Antibody Fv variants against an Actinomycetes helix-turn-helix domain-containing protein

Target sequence: MEDYTDDKWITRQELADRYGVPVKTPAEWASKGTGPRYAKFGRHVRYRLSDVIDWERKQFAHDKRDTA

Starting Fv: VH: QVQLQESGPGLVKPSQTLSLTCSFSGFSLSDESNAVGWIRQPSGKGLEWLAHIGSKDDKTYNPSLKSRLTISKDTSKNQVSLKITSVTAADTAVYFCAHLHFFVNIFDYWGQGTLVTVSS VL: DIQMTQSTSSLSASVGDRVTITCRASQSIYDDLNWYQQKPGKAVKLLIYYTSDLASGVPSRFSGSGSGTDYTLTISSLQQEDFATYFCQQAGTSPRTFGQGTKLEIK

The two are predicted to dock like this:
């Protein structure tokens, strides 16, 4: 069983900083349903880092098919 | 095939501006998933990330060097350029450009690198 | 900034050896760790991403593992073409930072 310390929660701003984009960019992804999964904790949006990485893995794998 | 090739001046005098160009093929910066970054390696030392630029002219710079760096692109020519102002001997390095996915921080394709020496 | 430390700068080994290269982060990086191979005069190659995923075309003798702050790259049976410098890189926090490199030399 993996413990809680293997998973990190980040804000939408932290997600934007990860990619070097304005915070409106991941907000637009959320509106379009195209970005990483997120959760609401009260009125705050948070991303689980493992979900962010899963989303990135899908993008990376899709790109490899297109480069052939 | 993704390919990148750096070009630069070889030799630059202290206090001048170093200009580098990355020419690439096999992807386009018109595609939002693509970005190009610059990494350098001083002789016998590790790698230092400098900057990257994405399709929407979104730019990220290494904070320790940000005041001296300018990254730009020409999407139609498949080129990305980097300028470093006020160079010193500390800027002597091999300079690489590399592809990364806009949504991930993995440098999956690199150029061969170009040596730039800063010398009086 | 997250400091990435490769405690061994140079390592001598023979063809056929099992080789392990280590990388330590100054704080937890949650498996967000890539490995690269550099040979003189050649483009740097991505070997492993997200700690343990092999990049396309990388031989299965390469593997990665680790968690938290401690990560390893293993070559199970060293080949002549594996003599190179290996860098780790954390990918989760700006600025992107690399280890100093470990040069793998023929014995």
């Amino acid at each position: 069983m993996e413990d809680y310390t293997d998973d990190k929660w980040i804000t939408r701003q932290e997600l934007a900083d990860r990619y070097g984009v304005p915070v409106k960019t991941p907000a637009e992804w959320a509106s379009k349903g195209t970005g990483p999964r997120y959760a609401k904790f009260g009125r705050h949006v948070r991303y689980r880092l493992s979900d962010v990485i899963d989303w990135e893995r899908k993008q990376f794998a899709h790109d490899k098919r297109d480069t052939a | 095939q993704v390919q990148l090739q750096e070009s630069g001046p070889g030799l630059v005098k202290p206090s001048q501006t170093l200009s580098l160009t990355c020419s690439f093929s096999g992807f386009s910066l018109s595609d939002e998933s693509n970005a190009v970054g610059w990494i350098r390696q001083p002789s016998g030392k590790g790698l230092e990330w400098l900057a990257h630029i994405g399709s929407k002219d979104d730019k990220t710079y290494n904070p320790s060097l940000k005041s001296r760096l300018t990254i730009s692109k020409d999407t139609s020519k498949n080129q990305v350029s980097l300028k470093i102002t006020s160079v010193t001997a500390a800027d002597t390095a091999v300079y690489f450009c590399a592809h990364l996915h806009f949504f991930v921080n993995i440098f999956d394709y690199w150029g061969q690198g170009t040596l730039v020496t800063v010398s009086s | 900034d997250i400091q990435m430390t490769q405690s061994t700068s140079s390592l001598s080994a023979s063809v056929g050896d099992r080789v392990t290269i280590t990388c330590r982060a100054s704080q937890s990086i949650y498996d967000d760790l890539n490995w690269y191979q550099q040979k003189p005069g050649k483009a740097v190659k991505l070997l492993i991403y997200y700690t343990s995923d092999l990049a396309s075309g990388v031989p299965s003798r390469f593997s990665g593992s680790g968690s938290g702050t401690d990560y390893t790259l293993t070559i199970s049976s060293l080949q002549q073409e594996d003599f190179a410098t290996y860098f780790c890189q954390q990918a989760g926090t700006s600025p992107r930072t690399f280890g100093q490199g470990t040069k793998l030399e023929i014995k």

The site on the helix-turn-helix domain-containing protein was largely helical. It combined nonpolar and aromatic residues (Y19, W29, L49, I53, W55, F60) with charged ones (D3, D17, R18, K32, E56, R57, D63, K64), while loops supplied K8, I10, G20 and V21. Binder residues are marked HC (heavy chain) or LC (light chain), unmarked residues belong to the target, and numbering is sequential along each chain. All structures and binding outcomes were computational estimates, and none was measured. Each variant was built on, and compared with, the best design so far.

Variant 1. LC A91->G outperformed the starting design in silico and was kept. The starting Fv could not be placed reliably on the target, whereas the variant adopted a pose in which LC G91, in CDR-L3, grazed R18. Removing the methyl group may have made room or freed the backbone, although there was no dependable earlier pose for comparison.

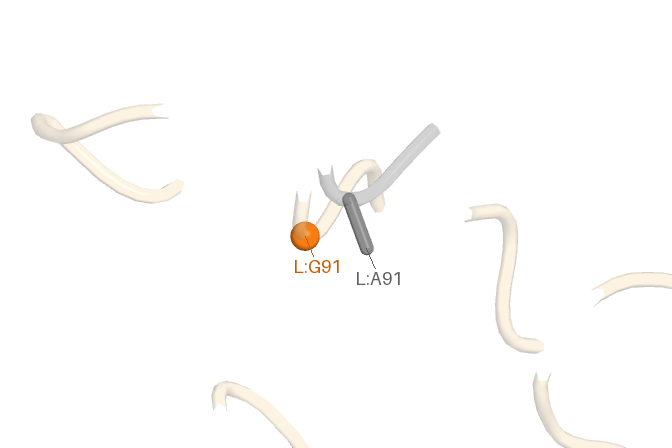
The LC A91->G edit, with no target residue near enough to draw; close-ups show the old side chain in gray, the new one in orange and target residues in blue. The close-ups each come from a single predicted structure, whose polar contacts are dashed; only those that persist from model to model count as bonds in the text.

Variant 2. With LC D31->K, predicted affinity increased, and the edit was carried forward. The CDR-L1 aspartate had made no persistent contact, and the lysine just reached D6. A positive charge probably suited the acidic N-terminal stretch of the target better than a negative one.

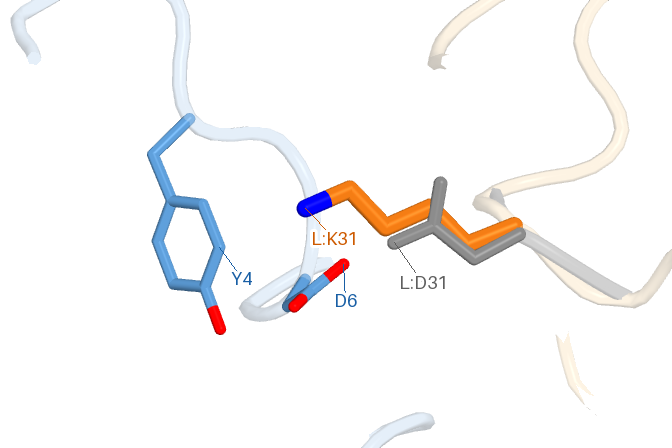
LC D31->K beside target Y4 and D6.

Variant 3. LC G92->P + LC S94->D underperformed in silico and was dropped. In CDR-L3, the backbone hydrogen bond from LC G92 to R18 gave way to a glancing contact, and HC N105 lost its bond to the R18 backbone. Neither residue at LC 94 engaged the target. Proline restricts the backbone and lacks an amide hydrogen, which could explain the disruption, but its effect was not isolated.

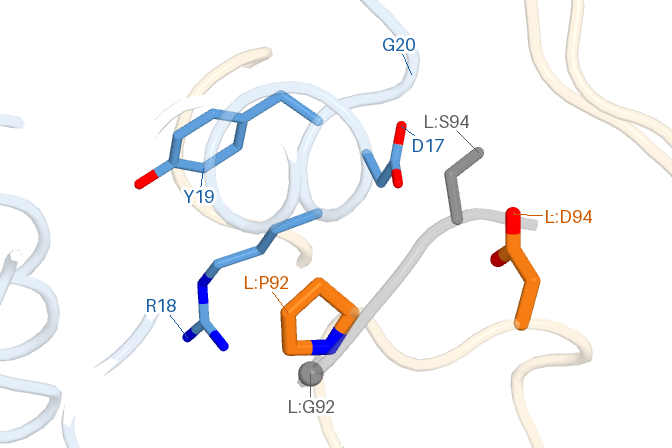
LC G92->P + LC S94->D with target D17, R18, Y19 and G20.

Variant 4. HC N34->S left predicted affinity essentially unchanged and was not adopted. This CDR-H1 position had no consistent contact with either side chain. A hydrogen bond appeared between HC H101 and D63 without evident benefit.

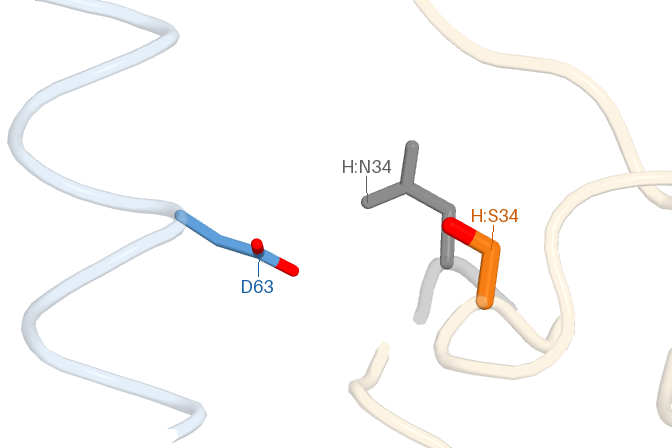
HC N34->S with target D63.

Variant 5. HC V104->R + LC D32->K was computed to be strongly unfavorable and was discarded. HC V104, in CDR-H3, had rested against E56 and F60, and LC D32, in CDR-L1, had formed a salt bridge with R18. The variant no longer had a well-defined binding mode. Lysine may have repelled R18, and arginine may have been too large for the space valine filled, but the two effects could not be separated.

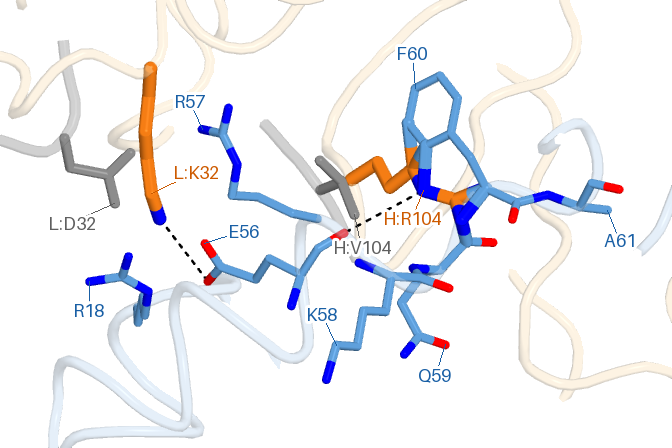
HC V104->R + LC D32->K with target R18 and the stretch from E56 to A61.

Variant 6. LC Y30->L decreased predicted affinity, so the tyrosine stayed. Its ring, in CDR-L1, had lain against K8 and L49, whereas leucine reached only L49. The broader aromatic side chain seemed better able to cover the aliphatic stem of K8 as well. A new contact between HC T60 and G20 did not compensate.

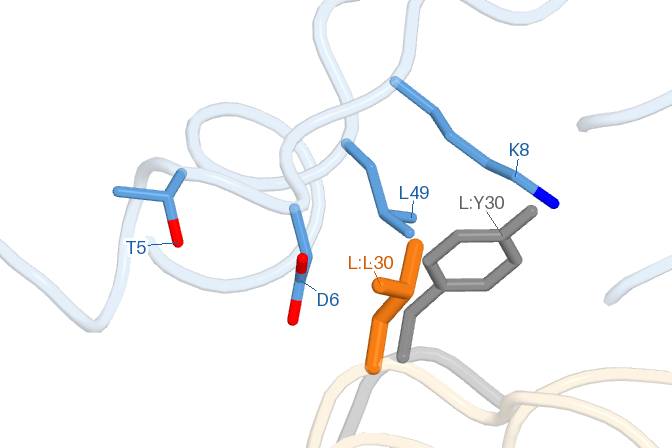
LC Y30->L with target T5, D6, K8 and L49.

Variant 7. LC T93->K + LC S94->F was computed to be neutral and was not retained. In CDR-L3, neither threonine nor lysine at LC 93 held a contact. LC F94 settled against G20, where serine had made no contact, but this added packing brought no net gain.

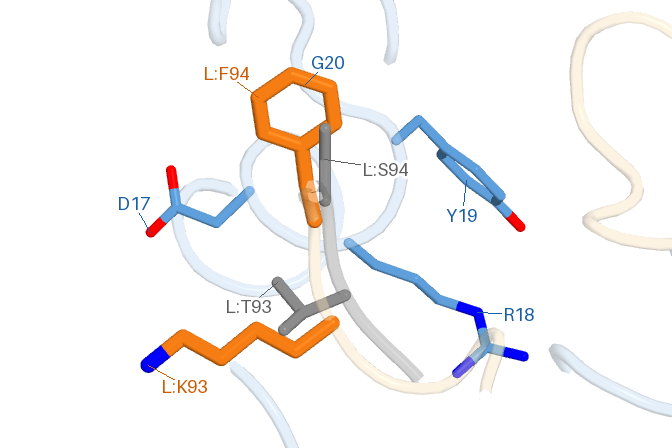
LC T93->K + LC S94->F with target D17, R18, Y19 and G20.

Variant 8. LC Y49->T performed about as well in silico as the best design so far, which remained in place. The framework tyrosine had leaned on F60, and threonine lost that contact. This particular aromatic pairing therefore appeared dispensable.

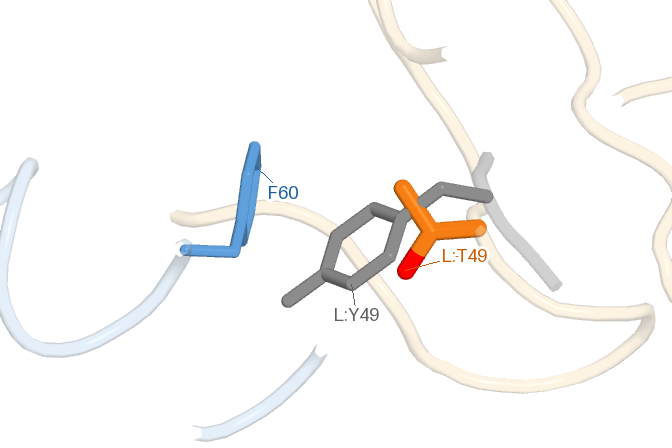
LC Y49->T beside target F60.

Variant 9. LC S94->F alone made no appreciable difference to predicted affinity and was set aside. Serine had held no contact, and phenylalanine now only brushed D17. Its change of partner from variant 7 suggested that the ring had no defined pocket.

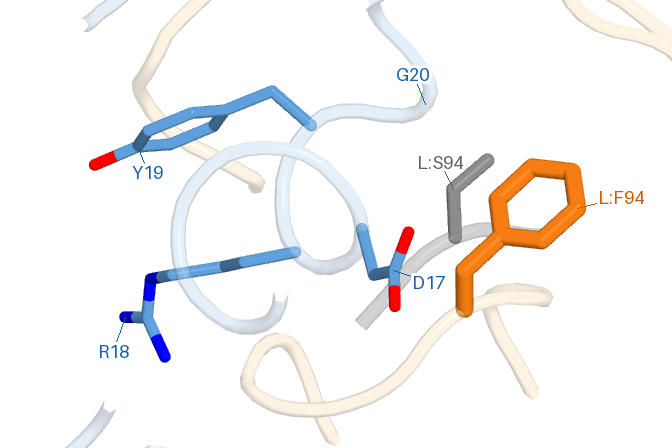
LC S94->F with target D17, R18, Y19 and G20.

Variant 10. HC F103->P + LC T93->R was computed to be favorable, and both edits were carried forward. Proline in CDR-H3 sat against Y19, W29 and W55, as phenylalanine had. LC R93 made light contact with D17 and R18, which threonine had not engaged. Elsewhere, HC T60 met G20 and HC H101 met F60, while HC K56 came near the like-charged K32. Attraction between arginine and D17, or the added packing, may have helped, but this variant alone could credit neither edit.

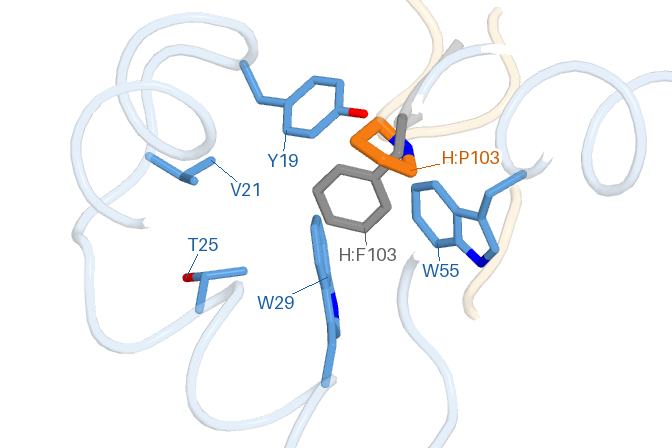
HC F103->P with target Y19, V21, T25, W29 and W55.

Variant 11. LC G92->Y increased predicted affinity and was kept. Glycine had by this stage only skimmed R18, whereas tyrosine formed a backbone hydrogen bond to it and laid its side chain against K8 and L49. LC G91 also gained a backbone hydrogen bond to R18, and LC K31 a salt bridge with D3. Unlike the proline of variant 3, tyrosine offered a large packing surface while keeping the amide hydrogen, which plausibly steadied the loop.

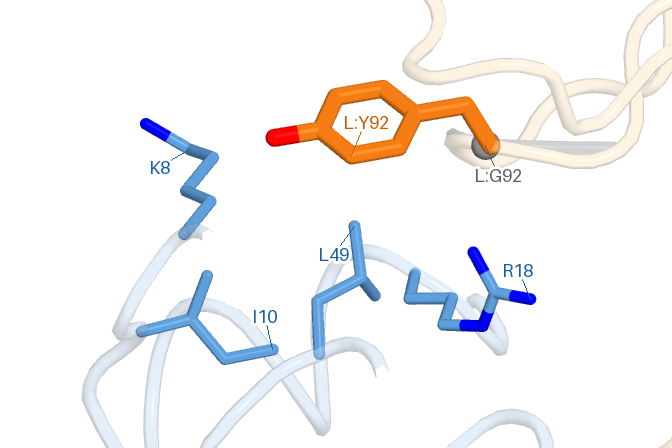
LC G92->Y with target K8, I10, R18 and L49.

Variant 12. LC Y50->Q underperformed in silico and was rejected. Glutamine in CDR-L2 preserved the packing against I53 and R57 but lost the hydrogen bond tyrosine had made to E56. A main-chain hydrogen bond between LC S94 and D17 also disappeared, and HC D108 approached the like-charged D63. The rigid ring probably served to hold a hydroxyl within reach of E56.

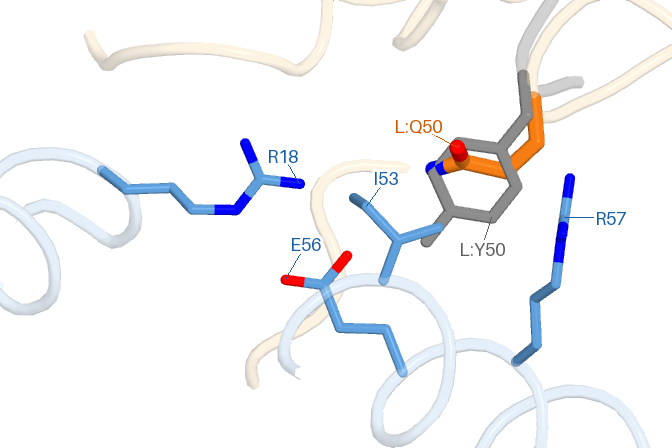
LC Y50->Q with target R18, I53, E56 and R57.

Variant 13. The reversion HC P103->F was computed to be neutral, so proline remained. Phenylalanine kept the contacts with Y19, W29 and W55 and added V21 and T25, while HC T60 exchanged its packing against G20 for a hydrogen bond to that backbone. Either ring apparently satisfied this aromatic patch. This pointed to LC T93->R as the likelier source of the gain in variant 10, although LC Y92 had since changed the background.

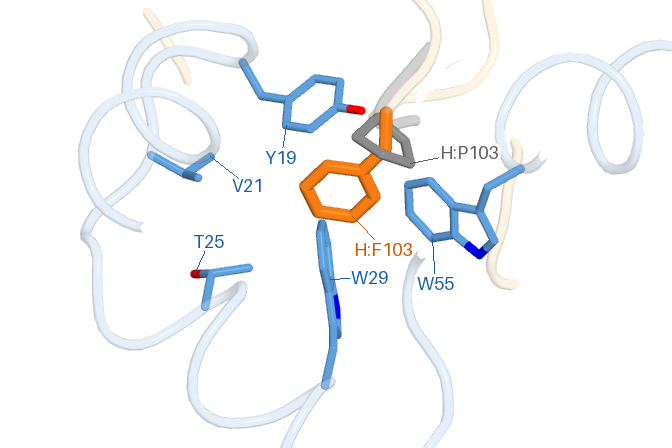
HC P103->F with target Y19, V21, T25, W29 and W55.

Variant 14. After LC R93->K, predicted affinity stayed about level, and arginine was retained. Arginine had lain against D17, whereas lysine made only marginal contact with D17 and R18, and the salt bridge from LC K31 to D3 was lost. The conserved charge may have sufficed here, but lysine had brought no gain in variant 7, so charge alone was an incomplete explanation.

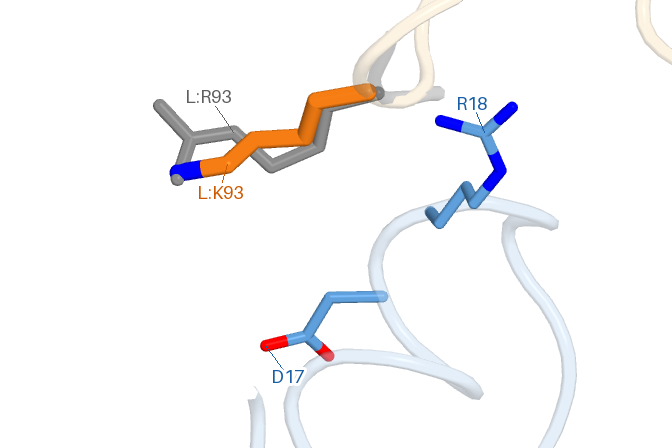
LC R93->K with target D17 and R18.

Variant 15. HC F102->L roughly matched the best design so far in silico and was not taken forward. The CDR-H3 phenylalanine had contacted V21, while leucine found no lasting partner. That contact seemed to contribute little.

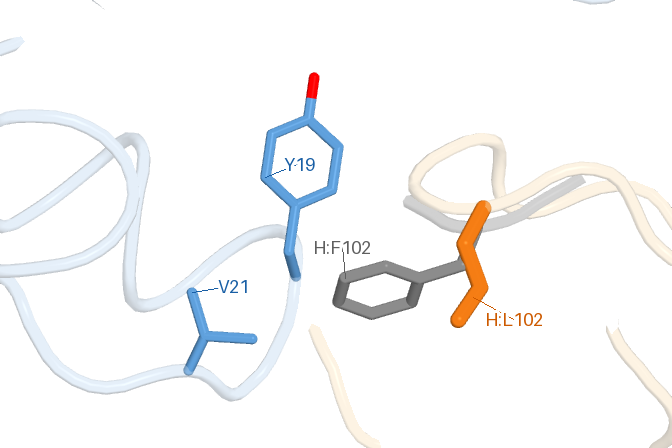
HC F102->L with target Y19 and V21.

Variant 16. HC N105->S had little effect on predicted affinity, and asparagine stayed. Its hydrogen bond from CDR-H3 to the R18 backbone vanished with the shorter serine. Loss of the same bond was thus unlikely to explain variant 3 by itself.

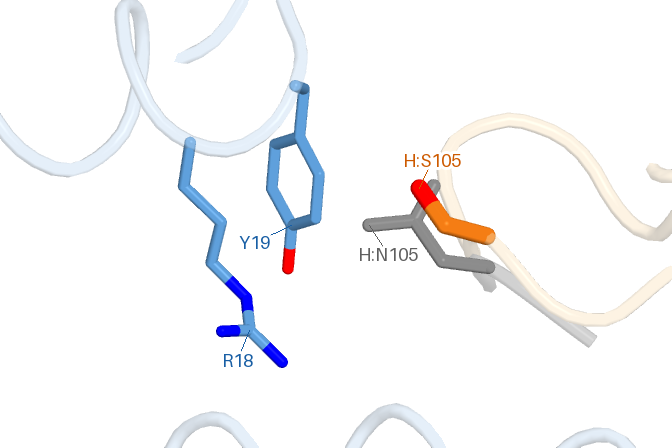
HC N105->S with target R18 and Y19.

The best design overall was variant 11, carrying HC F103->P + LC D31->K + LC A91->G + LC G92->Y + LC T93->R. It far outperformed the starting Fv in silico, and its interface was predicted with moderate confidence.

Final Fv: VH: QVQLQESGPGLVKPSQTLSLTCSFSGFSLSDESNAVGWIRQPSGKGLEWLAHIGSKDDKTYNPSLKSRLTISKDTSKNQVSLKITSVTAADTAVYFCAHLHFPVNIFDYWGQGTLVTVSS VL: DIQMTQSTSSLSASVGDRVTITCRASQSIYKDLNWYQQKPGKAVKLLIYYTSDLASGVPSRFSGSGSGTDYTLTISSLQQEDFATYFCQQGYRSPRTFGQGTKLEIK

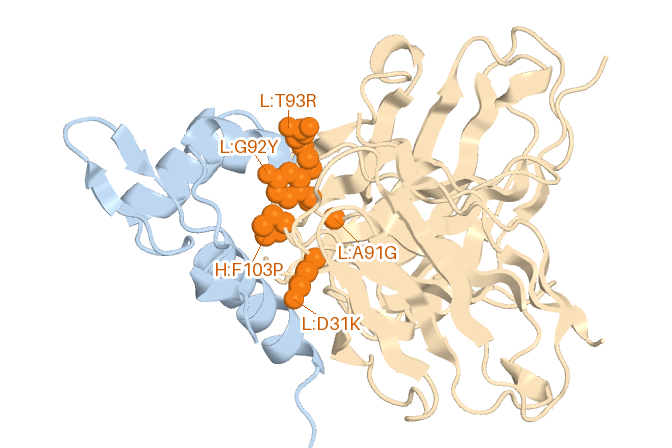
The final complex, with the target in pale blue, the binder in pale orange and side chains that differ from the start as orange spheres.

Overall, the predictions favored a light chain that surrounded R18, through a salt bridge from LC D32 and backbone hydrogen bonds from CDR-L3, with glycine preferred to alanine at LC 91. They favored tyrosines at LC 30 and LC 92 over K8 and L49, and at LC 50 against I53 and R57 with a hydrogen bond to E56. Lysine was preferred to aspartate at LC 31, near D3 and D6, and a basic residue at LC 93, near D17, had weaker support. In the heavy chain, either proline or phenylalanine at HC 103 covered Y19, W29 and W55, and HC V104 lay against E56. HC S33, HC H101, HC I106, HC D108 and HC Y109 lined the modelled surface around F60, D63 and K64, but were not varied.

The edits tried singly at HC 34, HC 102, HC 105, LC 49 and LC 94 were computed to be neutral. The predictions disfavored leucine at LC 30, glutamine at LC 50, proline at LC 92 paired with aspartate at LC 94 and, most strongly, positive charges placed together at HC 104 and LC 32.